Target, a transferase hexapeptide repeat protein from Leptonema (possibly a single domain): MSKGFSLEDSPNHRCVNAQPDSVFLHPSSSVIGNVTLGEHCSIWPSTVLRADLGAIEIGRGVNIQDGSILHTDSGGRLTIGDYTLVGHKVMLHGCSIGRACLVGIGTIVLDGAQIGDGAMITAGCLIRGGMKIPPFALVVAKDGDVKVYENKARTLLTVMGSLEYIRLARRYEKGEFGPVSSEEHNASEVEARRILKEMFDRDFK

Starting antibody Fv: VH: EVQLQQSGAELVKPGASVKLSCTSSGFTSTLTYQQWVKQRPEEGLEWIGRIFPFAGDLKYDPKFQGKATITVDTSSNTAYLQLNSLTSEDTALYYCTRGNSDPDSVPEYWGQGTLVTVSA VL: DIQMTQSPASLSASVGETVTITCRASGNVYKLLSWFQQKQGKSPQLLVYSASKLADGVPSRFSGSGSGTQYSLKINSLQPEDFGTYYCQHLLKKHRTFGGGTKLEIK

Backbone model:
């Protein structure tokens, strides 16, 4: 018996572009058409990336968590920058997401929306079409709309989360499950600080 | 600057084991693959395997399963290749390689090689 | 596993000539293919990655091309320092297979 999941060629993965060596695709996910995945990406159970009419471009170290759906219209383009964390059951349609963003559980981001680098969108937000979220903003759901708090995102936590998903994907391949150790958590923080310093030339709290 | 420094040449008897080292300096990312490559005299390159130090993930070419063991010590930035049950077929140069940037999996940097000679 | 067939196995050429070395994969490697140069007595050096991208410091007389199962390394206007052995390697998934090598000798 396999001790973990091995992501060999799945009938649900009909992608026209190469998968980098380091990519994790859960067998229950669907990746269809013109999808580009950066190194260390992970695509989690029941997630759908469907680039049958346009293109989906996913940066390095991105995780697209359980039950999320990504699509775009004819000739459209959906982009996600490096080390962005896309939470469970997120809907992304034809939008542009920056680097080191958190897109919270159940959030919907519609066509033409632009999410600035380092932004943190909390659970259950609706980001309307064409909306522009400033870099490093904290966005909170409020009465069917959103409230934007500039420069209040905890971007270090986002990148730490994305790094923990890189580790978790490798655990899945080995059949190893369990909590993150303090040593693993500290290693993720060290690497996250290094990445953010390189990416934005500043220190994060 | 990026450097990979390998341990010195080894002269060993058949049936013995040997452990080679490769120390990295100047690397900024832990999200790169550290790899080992074999080259017998007057022959081509053979991929042995690799480790992903951030998560400890290992992969070996089937030909080297049981022959080679790859480990790392992240506190000293040193990778190791242990070769077991040595035979004359194991006489070769052994290279370590590593990436430092995107794509992380490409063997961009190479050590100087460690010659292992297996002699009765 | 994907096998790499590199040709020719050896090649003689003069300084100033243009040469082409090929690698054929037994299956699609999606441009996840690199080229290395190894001079006599030296470690291999990366020349090209992702089929066509030049590594830092590599002269522009080197170029890579190809897709699917067929890849080529072209060396324009050979220089004395270009003689040596050339290897391709695919990086698809977790397996890394080298081609058998092409020895480029001075004519």
């Amino acid at each position: 018996m396999s001790k973990g999941f091995s992501l060999e060629d799945s009938p649900n993965h009909r992608c026209v572009n190469a998968q980098p060596d380091s990519v994790f695709l859960h067998p229950s996910s669907s990746v269809i058409g013109n999808v580009t995945l950066g190194e260390h990406c992970s695509i989690w159970p029941s997630t759908v990336l469907r680039a049958d009419l346009g293109a989906i471009e996913i940066g390095r170290g991105v995780n697209i968590q359980d039950g999320s759906i990504l699509h775009t219209d004819s000739g459209g383009r959906l982009t996600i920058g490096d080390y962005t964390l896309v939470g469970h059951k997120v809907m992304l349609h034809g939008c542009s997401i920056g680097r080191a963003c958190l897109v919270g559980i159940g959030t919907i981001v519609l066509d033409g929306a632009q999410i600035g680098d380092g932004a943190m969108i909390t659970a259950g937000c609706l980001i309307r079409g064409g909306m522009k979220i400033p870099p490093f903003a904290l966005v909170v759901a409020k009465d069917g709309d959103v409230k934007v708090y500039e420069n209040k995102a905890r971007t270090l936590l986002t990148v730490m989360g994305s790094l923990e998903y890189i580790r978790l994907a490798r655990r899945y391949e080995k059949g190893e499950f369990g909590p993150v150790s303090s040593e693993e958590h500290n290693a993720s923080e060290v690497e996250a600080r290094r990445i953010l310093k390189e990416m934005f030339d500043r220190d994060f709290k | 600057e990026v450097q990979l420094q390998q341990s010195g040449a080894e002269l060993v008897k058949p049936g013995a084991s040997v452990k080679l080292s490769c120390t990295s300096s100047g690397f900024t990312s832990t999200l790169t693959y550290q790899q080992w490559v074999k080259q017998r005299p007057e022959e081509g390159l053979e991929w042995i395997g690799r480790i992903f130090p951030f998560a400890g993930d290992l992969k070996y070419d089937p030909k080297f399963q049981g022959k080679a063991t790859i480990t790392v010590d992240t506190s000293s930035n040193t990778a190791y290749l242990q070769l077991n049950s040595l035979t004359s077929e194991d006489t070769a140069l052994y290279y370590c390689t590593r990436g430092n940037s995107d794509p992380d999996s490409v063997p961009e940097y190479w050590g100087q090689g460690t010659l292992v000679t297996v002699s009765a | 596993d994907i096998q790499m067939t590199q040709s020719p196995a050896s090649l003689s050429a003069s300084v100033g000539e243009t040469v082409t070395i090929t690698c054929r994969a037994s299956g699609n490697v999606y441009k996840l293919l690199s080229w290395f140069q190894q001079k006599q007595g030296k470690s291999p050096q990366l020349l090209v990655y992702s089929a066509s991208k030049l590594a830092d410091g590599v002269p522009s007389r080197f170029s890579g091309s190809g897709s699917g199962t067929q890849y080529s390394l072209k060396i324009n206007s050979l220089q004395p320092e270009d003689f040596g052995t050339y290897y391709c390697q695919h990086l698809l998934k977790k397996h890394r297979t080298f081609g058998g090598g092409t020895k480029l000798e001075i004519k």

The site combined target loops (Ala18 to Phe24, Glu39, His40, Arg60, Tyr83) with a helical surface, where the nonpolar Leu163 and Ile166 lay among charged residues such as Arg167, Arg170, Glu191 and Arg194. Antibody residues are labelled VH or VL and numbered sequentially along each chain; unlabelled residues are the target's. All structures and binding changes came from computation, not experiment. Each mutant was compared with the current lead, initially the starting Fv.

VH T30K/R50H/A55E was predicted to bind much more weakly. VH Thr30 had hydrogen-bonded to Glu191, VH Arg50 had sat near Arg170, and VH Ala55 had rested against Arg167 and Arg170. The new charges looked complementary, but the mutant could not be placed reliably, leaving the cause open.

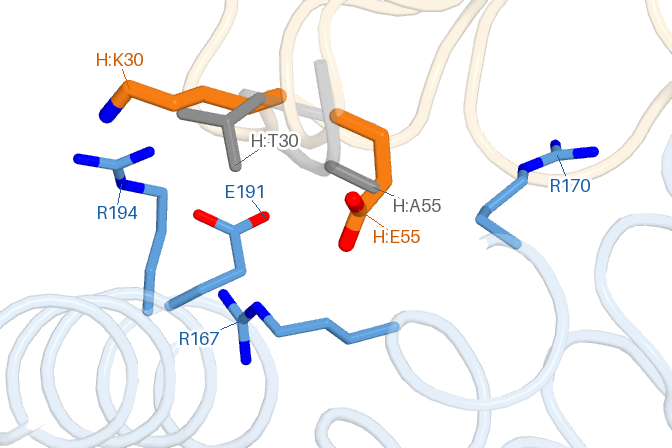
VH A55E and T30K with Arg167, Arg170, Glu191 and Arg194; close-ups show old side chains in gray, new ones in orange and target residues in blue. Dashes in these pictures mark polar contacts in a single prediction; only those that persist from model to model count as bonds in the text.

With VH S101E/D102K, predicted affinity increased, and this became the current lead. In CDR-H3, VH Asp102 had been close to Glu39, so lysine plausibly relieved repulsion, although it only grazed that residue. Neither side chain at VH 101 made steady contact, and VH Asp104 lost its bonds to His40 and Arg60.

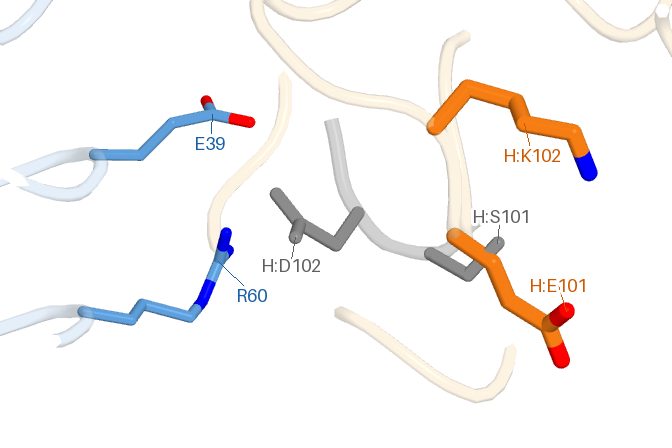
VH D102K and S101E with Glu39 and Arg60.

VH R50K/D104G was predicted to diminish binding. VH Lys50 traded the arginine's proximity to Arg170 for a salt bridge with Asp21. VH Gly104 kept a backbone hydrogen bond to Glu39 but lost the aspartate's bond to the Asp21 backbone. Glycine's flexibility may have offset the more favorable charges.

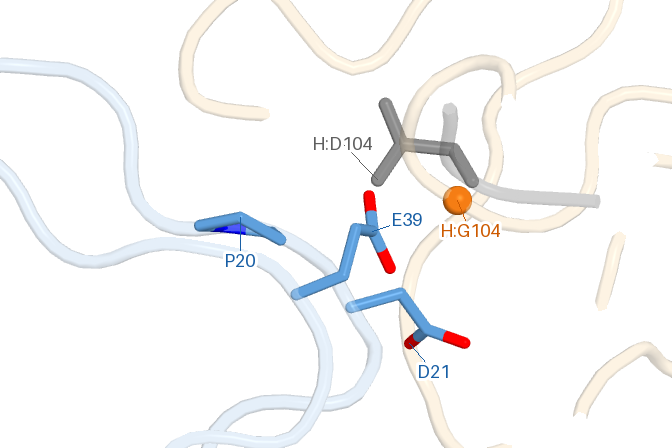
VH D104G with Pro20, Asp21 and Glu39.

VH L58T/D104P with VL L32Y was predicted to bind better and became the current lead. VL Leu32 in CDR-L1 had only brushed Gln19 and Asp21, whereas the larger tyrosine covered Ala18, Gln19 and Pro20 and hydrogen-bonded to the Ala18 backbone. VH Pro104 lay against Glu39, removing a like charge and perhaps stiffening CDR-H3. VH 58 stayed out of contact, while VH Glu101 gained a backbone hydrogen bond to Arg60. No mutation could be credited alone.

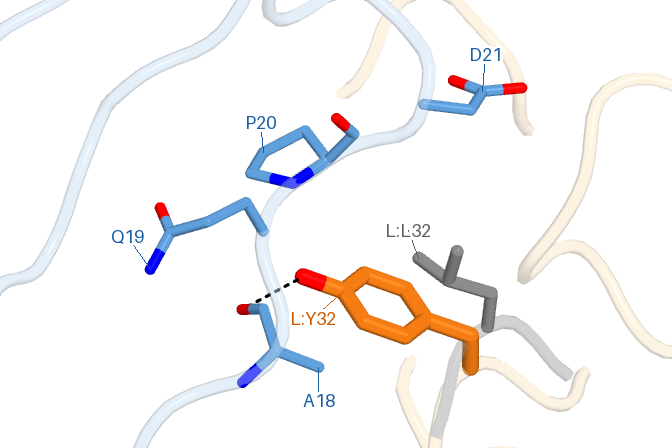
VL L32Y with Ala18, Gln19, Pro20 and Asp21.

Predicted affinity decreased sharply for VH L31F/F54I. VH Phe54 in CDR-H2 had spanned Leu163, Ile166, Arg167, Ser188 and Glu191, but isoleucine reached only Arg167. VH Phe31 in CDR-H1 added contact with Ile166 and Glu191 but lacked the leucine's backbone hydrogen bond to His40. The antibody shifted, suggesting that nonpolar character was insufficient without the matching shape.

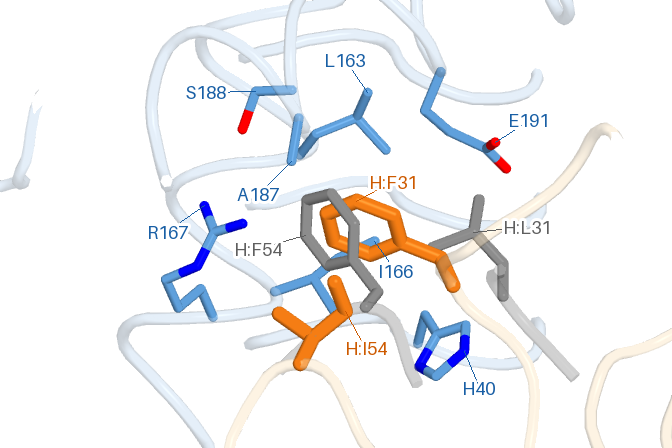
VH L31F and F54I with His40, Leu163, Ile166, Arg167 and Glu191.

For VH S29M/T30D/L31Y, the predicted effect was strongly negative. The original residues had hydrogen-bonded to Arg194, Glu191 and His40, respectively. No dependable model of the complex emerged, though methionine lacks serine's hydroxyl and aspartate might have repelled Glu191.

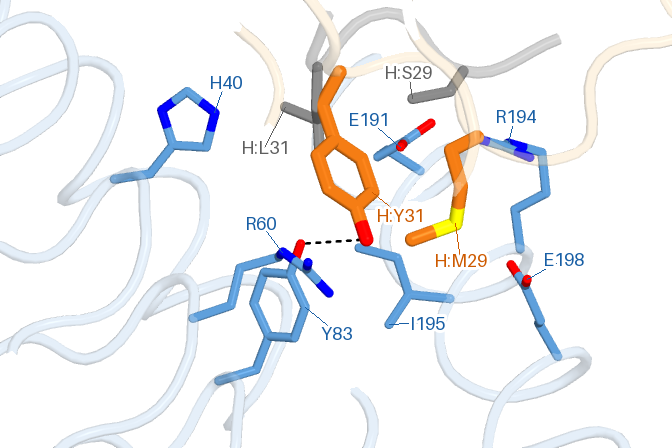
VH L31Y and S29M with His40, Tyr83, Glu191 and Arg194.

VH D57Q/P103N/P104E was predicted to bind worse. VH Gln57 replaced a salt bridge to Arg170 with hydrogen bonds to Arg170 and Glu173, and VH 103 remained peripheral. VH Glu104 gave up proline's contact with Glu39 but bonded to His40 and Arg60. Losing the charge at VH 57 or the rigidity of both prolines may have outweighed these gains.

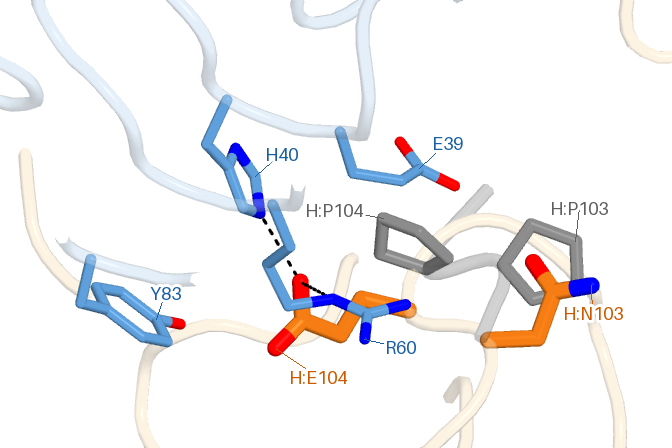
VH P104E and P103N with Glu39, His40 and Arg60.

VH Y33K/F54L/E101F was predicted to diminish binding greatly. VH Lys33 exchanged tyrosine's hydrogen bond to Arg170 for salt bridges with Asp21 and Glu39, and VH Phe101 lost glutamate's salt bridge to Arg194. VH Leu54, like isoleucine earlier, touched only Arg167, and the antibody again moved, consistent with a need for the broad ring there.

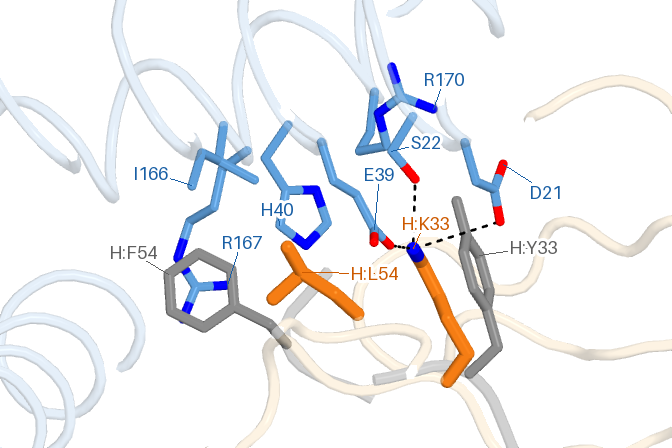
VH F54L and Y33K with Asp21, Glu39, Ile166, Arg167 and Arg170.

VH G56D/P103L with VL Y30N was predicted to boost binding and became the current lead. VL Asn30 met Ala18, where tyrosine had by then had no steady contact. VH Asp56 came just within reach of Lys174, while VH Leu103 lost proline's marginal contact with Glu39. VH Asp57 gained a salt bridge to Lys174, and VH Tyr33 a hydrogen bond to the Ser22 backbone. A more acidic CDR-H2 plausibly suited the basic helix, but the mutations were not tested separately.

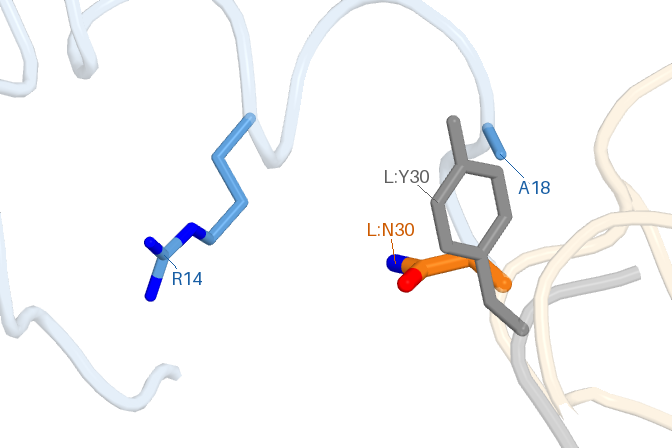
VL Y30N with Arg14 and Ala18.

Predicted affinity fell steeply with VH A55L/D57P. VH Ala55 had fitted against Arg167 and Arg170, and VH Asp57 had paired with Arg170 and Lys174. The mutant's placement was uncertain, but proline could not form those salt bridges and may have distorted the loop.

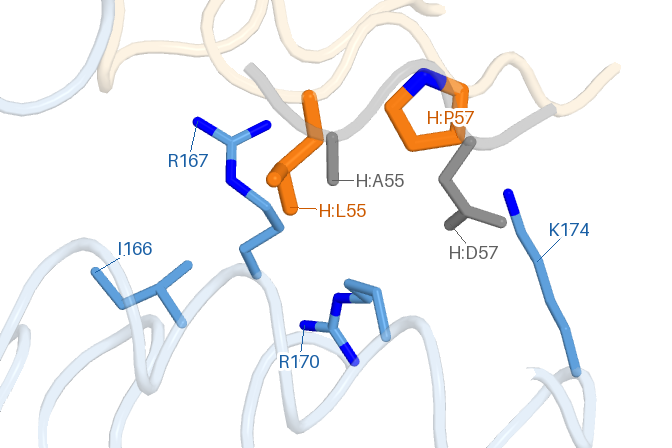
VH A55L and D57P with Arg167, Arg170 and Lys174.

VH T30E/L31I/R50Y was predicted to bind more weakly. VH Glu30 kept only the backbone hydrogen bond to Glu191, losing the one from threonine's hydroxyl. VH Ile31 contacted Tyr83, Leu163 and Glu191 but lost the bond to His40. VH Tyr50 hydrogen-bonded to Arg170, giving up the salt bridge that arginine now made with Asp21.

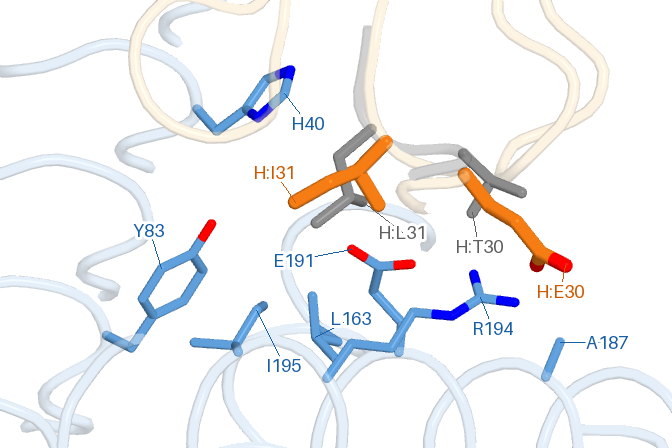
VH L31I and T30E with His40, Tyr83, Leu163 and Glu191.

VH Y33D/F52V/S105R was predicted to bind far worse. VH Tyr33 had linked Asp21 and Ser22 to Arg170, whereas aspartate made no lasting contact. VH Val52 retained His40 but lost phenylalanine's reach to Ile166 and Arg170. VH Arg105, replacing a peripheral serine, formed a salt bridge with Glu39 that apparently could not compensate for the missing rings.

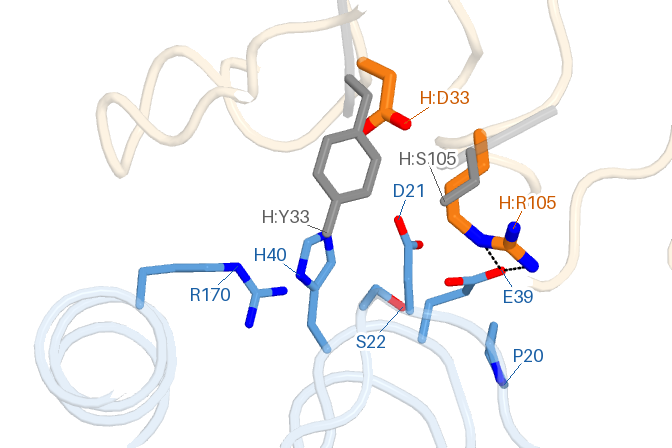
VH S105R and Y33D with Asp21, Ser22, Glu39 and Arg170.

The predicted effect of VH A55Y/K59N with VL K93D was negative. VH Tyr55 extended alanine's contacts to Arg171, Lys174 and Glu176, while VH Asn59 lost a salt bridge to Asp21. In CDR-L3, VL Lys93 had hydrogen-bonded to the backbone of Gln19, Asp21 and Val23 and paired with Glu173. The short, acidic aspartate merely skimmed that loop, a likely contributor to the decline.

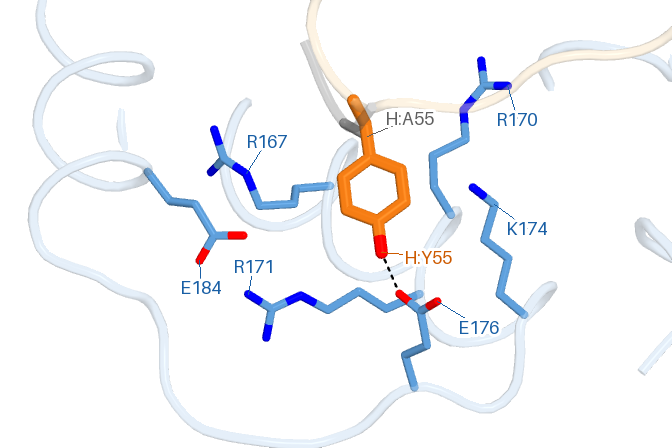
VH A55Y with Arg167, Arg170, Arg171, Lys174 and Glu176.

VH K59N with VL V29L left predicted affinity about unchanged, and the current lead stayed. The salt bridge from VH Lys59 to Asp21 disappeared again, as did the faint contact of VL Val29 with Ala18. That bridge thus seemed dispensable, pointing to VH A55Y or VL K93D for the previous loss.

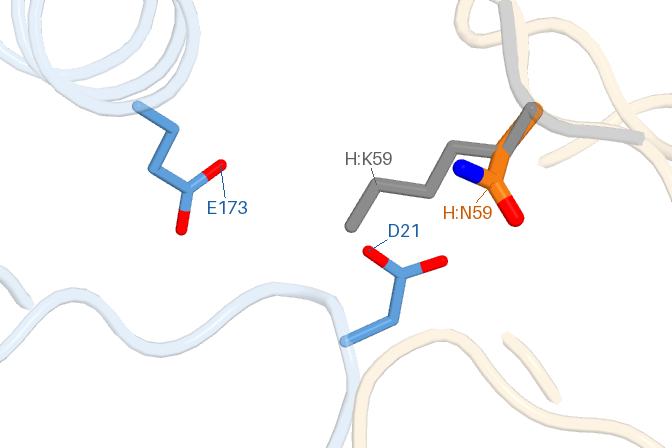
VH K59N with Asp21 and Glu173.

VH T30Y/L31H was predicted to bind much more weakly. VH Tyr30 lost threonine's side-chain hydrogen bond to Glu191. VH His31 bonded to Tyr83 and Glu191 instead of His40, and VH Tyr33 lost its contacts with Asp21, Ser22 and Arg170. Larger residues here seemed to unsettle their neighbor.

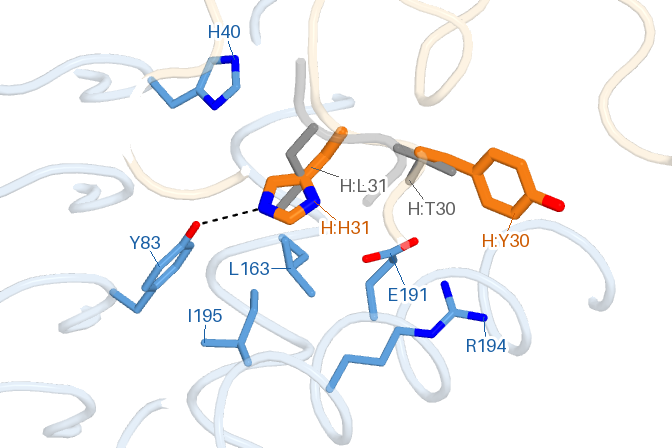
VH L31H and T30Y with His40, Tyr83, Leu163 and Glu191.

For VH F54R/P104A with VL L32R, that is, Y32R in the current lead, predicted affinity decreased greatly. The replaced rings had lain against the helical surface (VH Phe54), Glu39 and His40 (VH Pro104), and Ala18 and Pro20 (VL Tyr32). No trustworthy binding mode was found, so repulsion between VH Arg54 and Arg167 remained only a possibility.

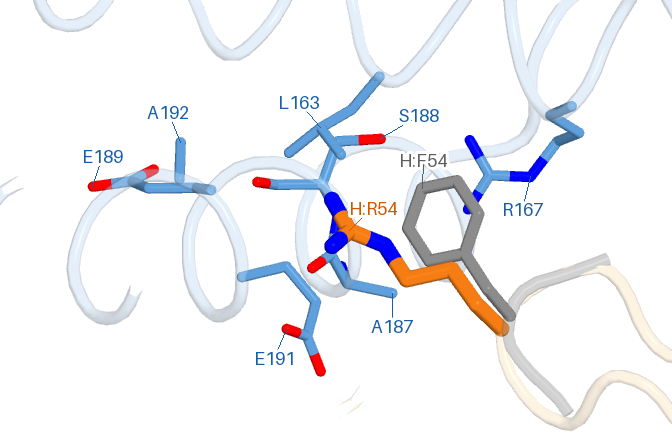
VH F54R, laid onto the earlier design's pose, with Leu163, Arg167, Ser188 and Glu191.

The best design overall carried VH G56D/L58T/S101E/D102K/P103L/D104P and VL Y30N/L32Y. It had a confidently modelled interface and was predicted to bind far more tightly than the starting Fv.

Final sequence: VH: EVQLQQSGAELVKPGASVKLSCTSSGFTSTLTYQQWVKQRPEEGLEWIGRIFPFADDTKYDPKFQGKATITVDTSSNTAYLQLNSLTSEDTALYYCTRGNEKLPSVPEYWGQGTLVTVSA VL: DIQMTQSPASLSASVGETVTITCRASGNVNKYLSWFQQKQGKSPQLLVYSASKLADGVPSRFSGSGSGTQYSLKINSLQPEDFGTYYCQHLLKKHRTFGGGTKLEIK

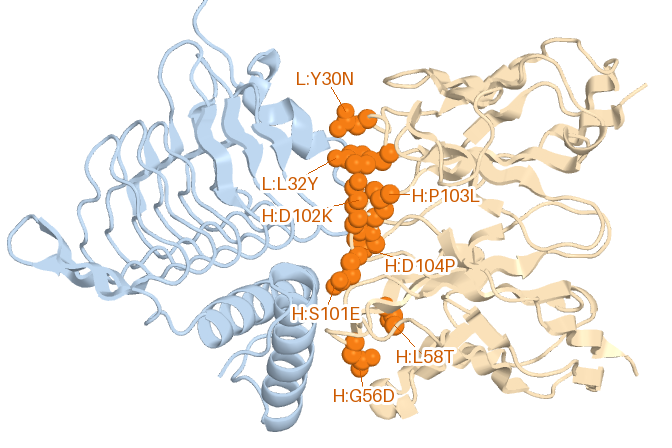
The whole final complex, with the target in pale blue, the antibody in pale orange and side chains differing from the start as orange spheres.

The predictions favored an aromatic core, with VH Tyr33 between Ser22 and Arg170, VH Phe52 against His40 and Ile166, and VH Phe54 across Leu163 and Arg167. Beside it, they favored small hydroxyl residues at VH 29 and 30 for Arg194 and Glu191, leucine at VH 31, alanine at VH 55, and acidic residues at VH 56 and 57 near Arg170 and Lys174. The loop from Ala18 to Val23 suited VL Tyr32 and the positive charges of VH Arg50, VL Lys93 and VL Arg96, while Glu39 suited nonacidic neighbors such as VH Lys102 and Pro104. Because mutations came in groups, these preferences remained inferences. The predictions argued against replacing the core rings, enlarging VH 30, or trading a well-fitted contact for a new salt bridge.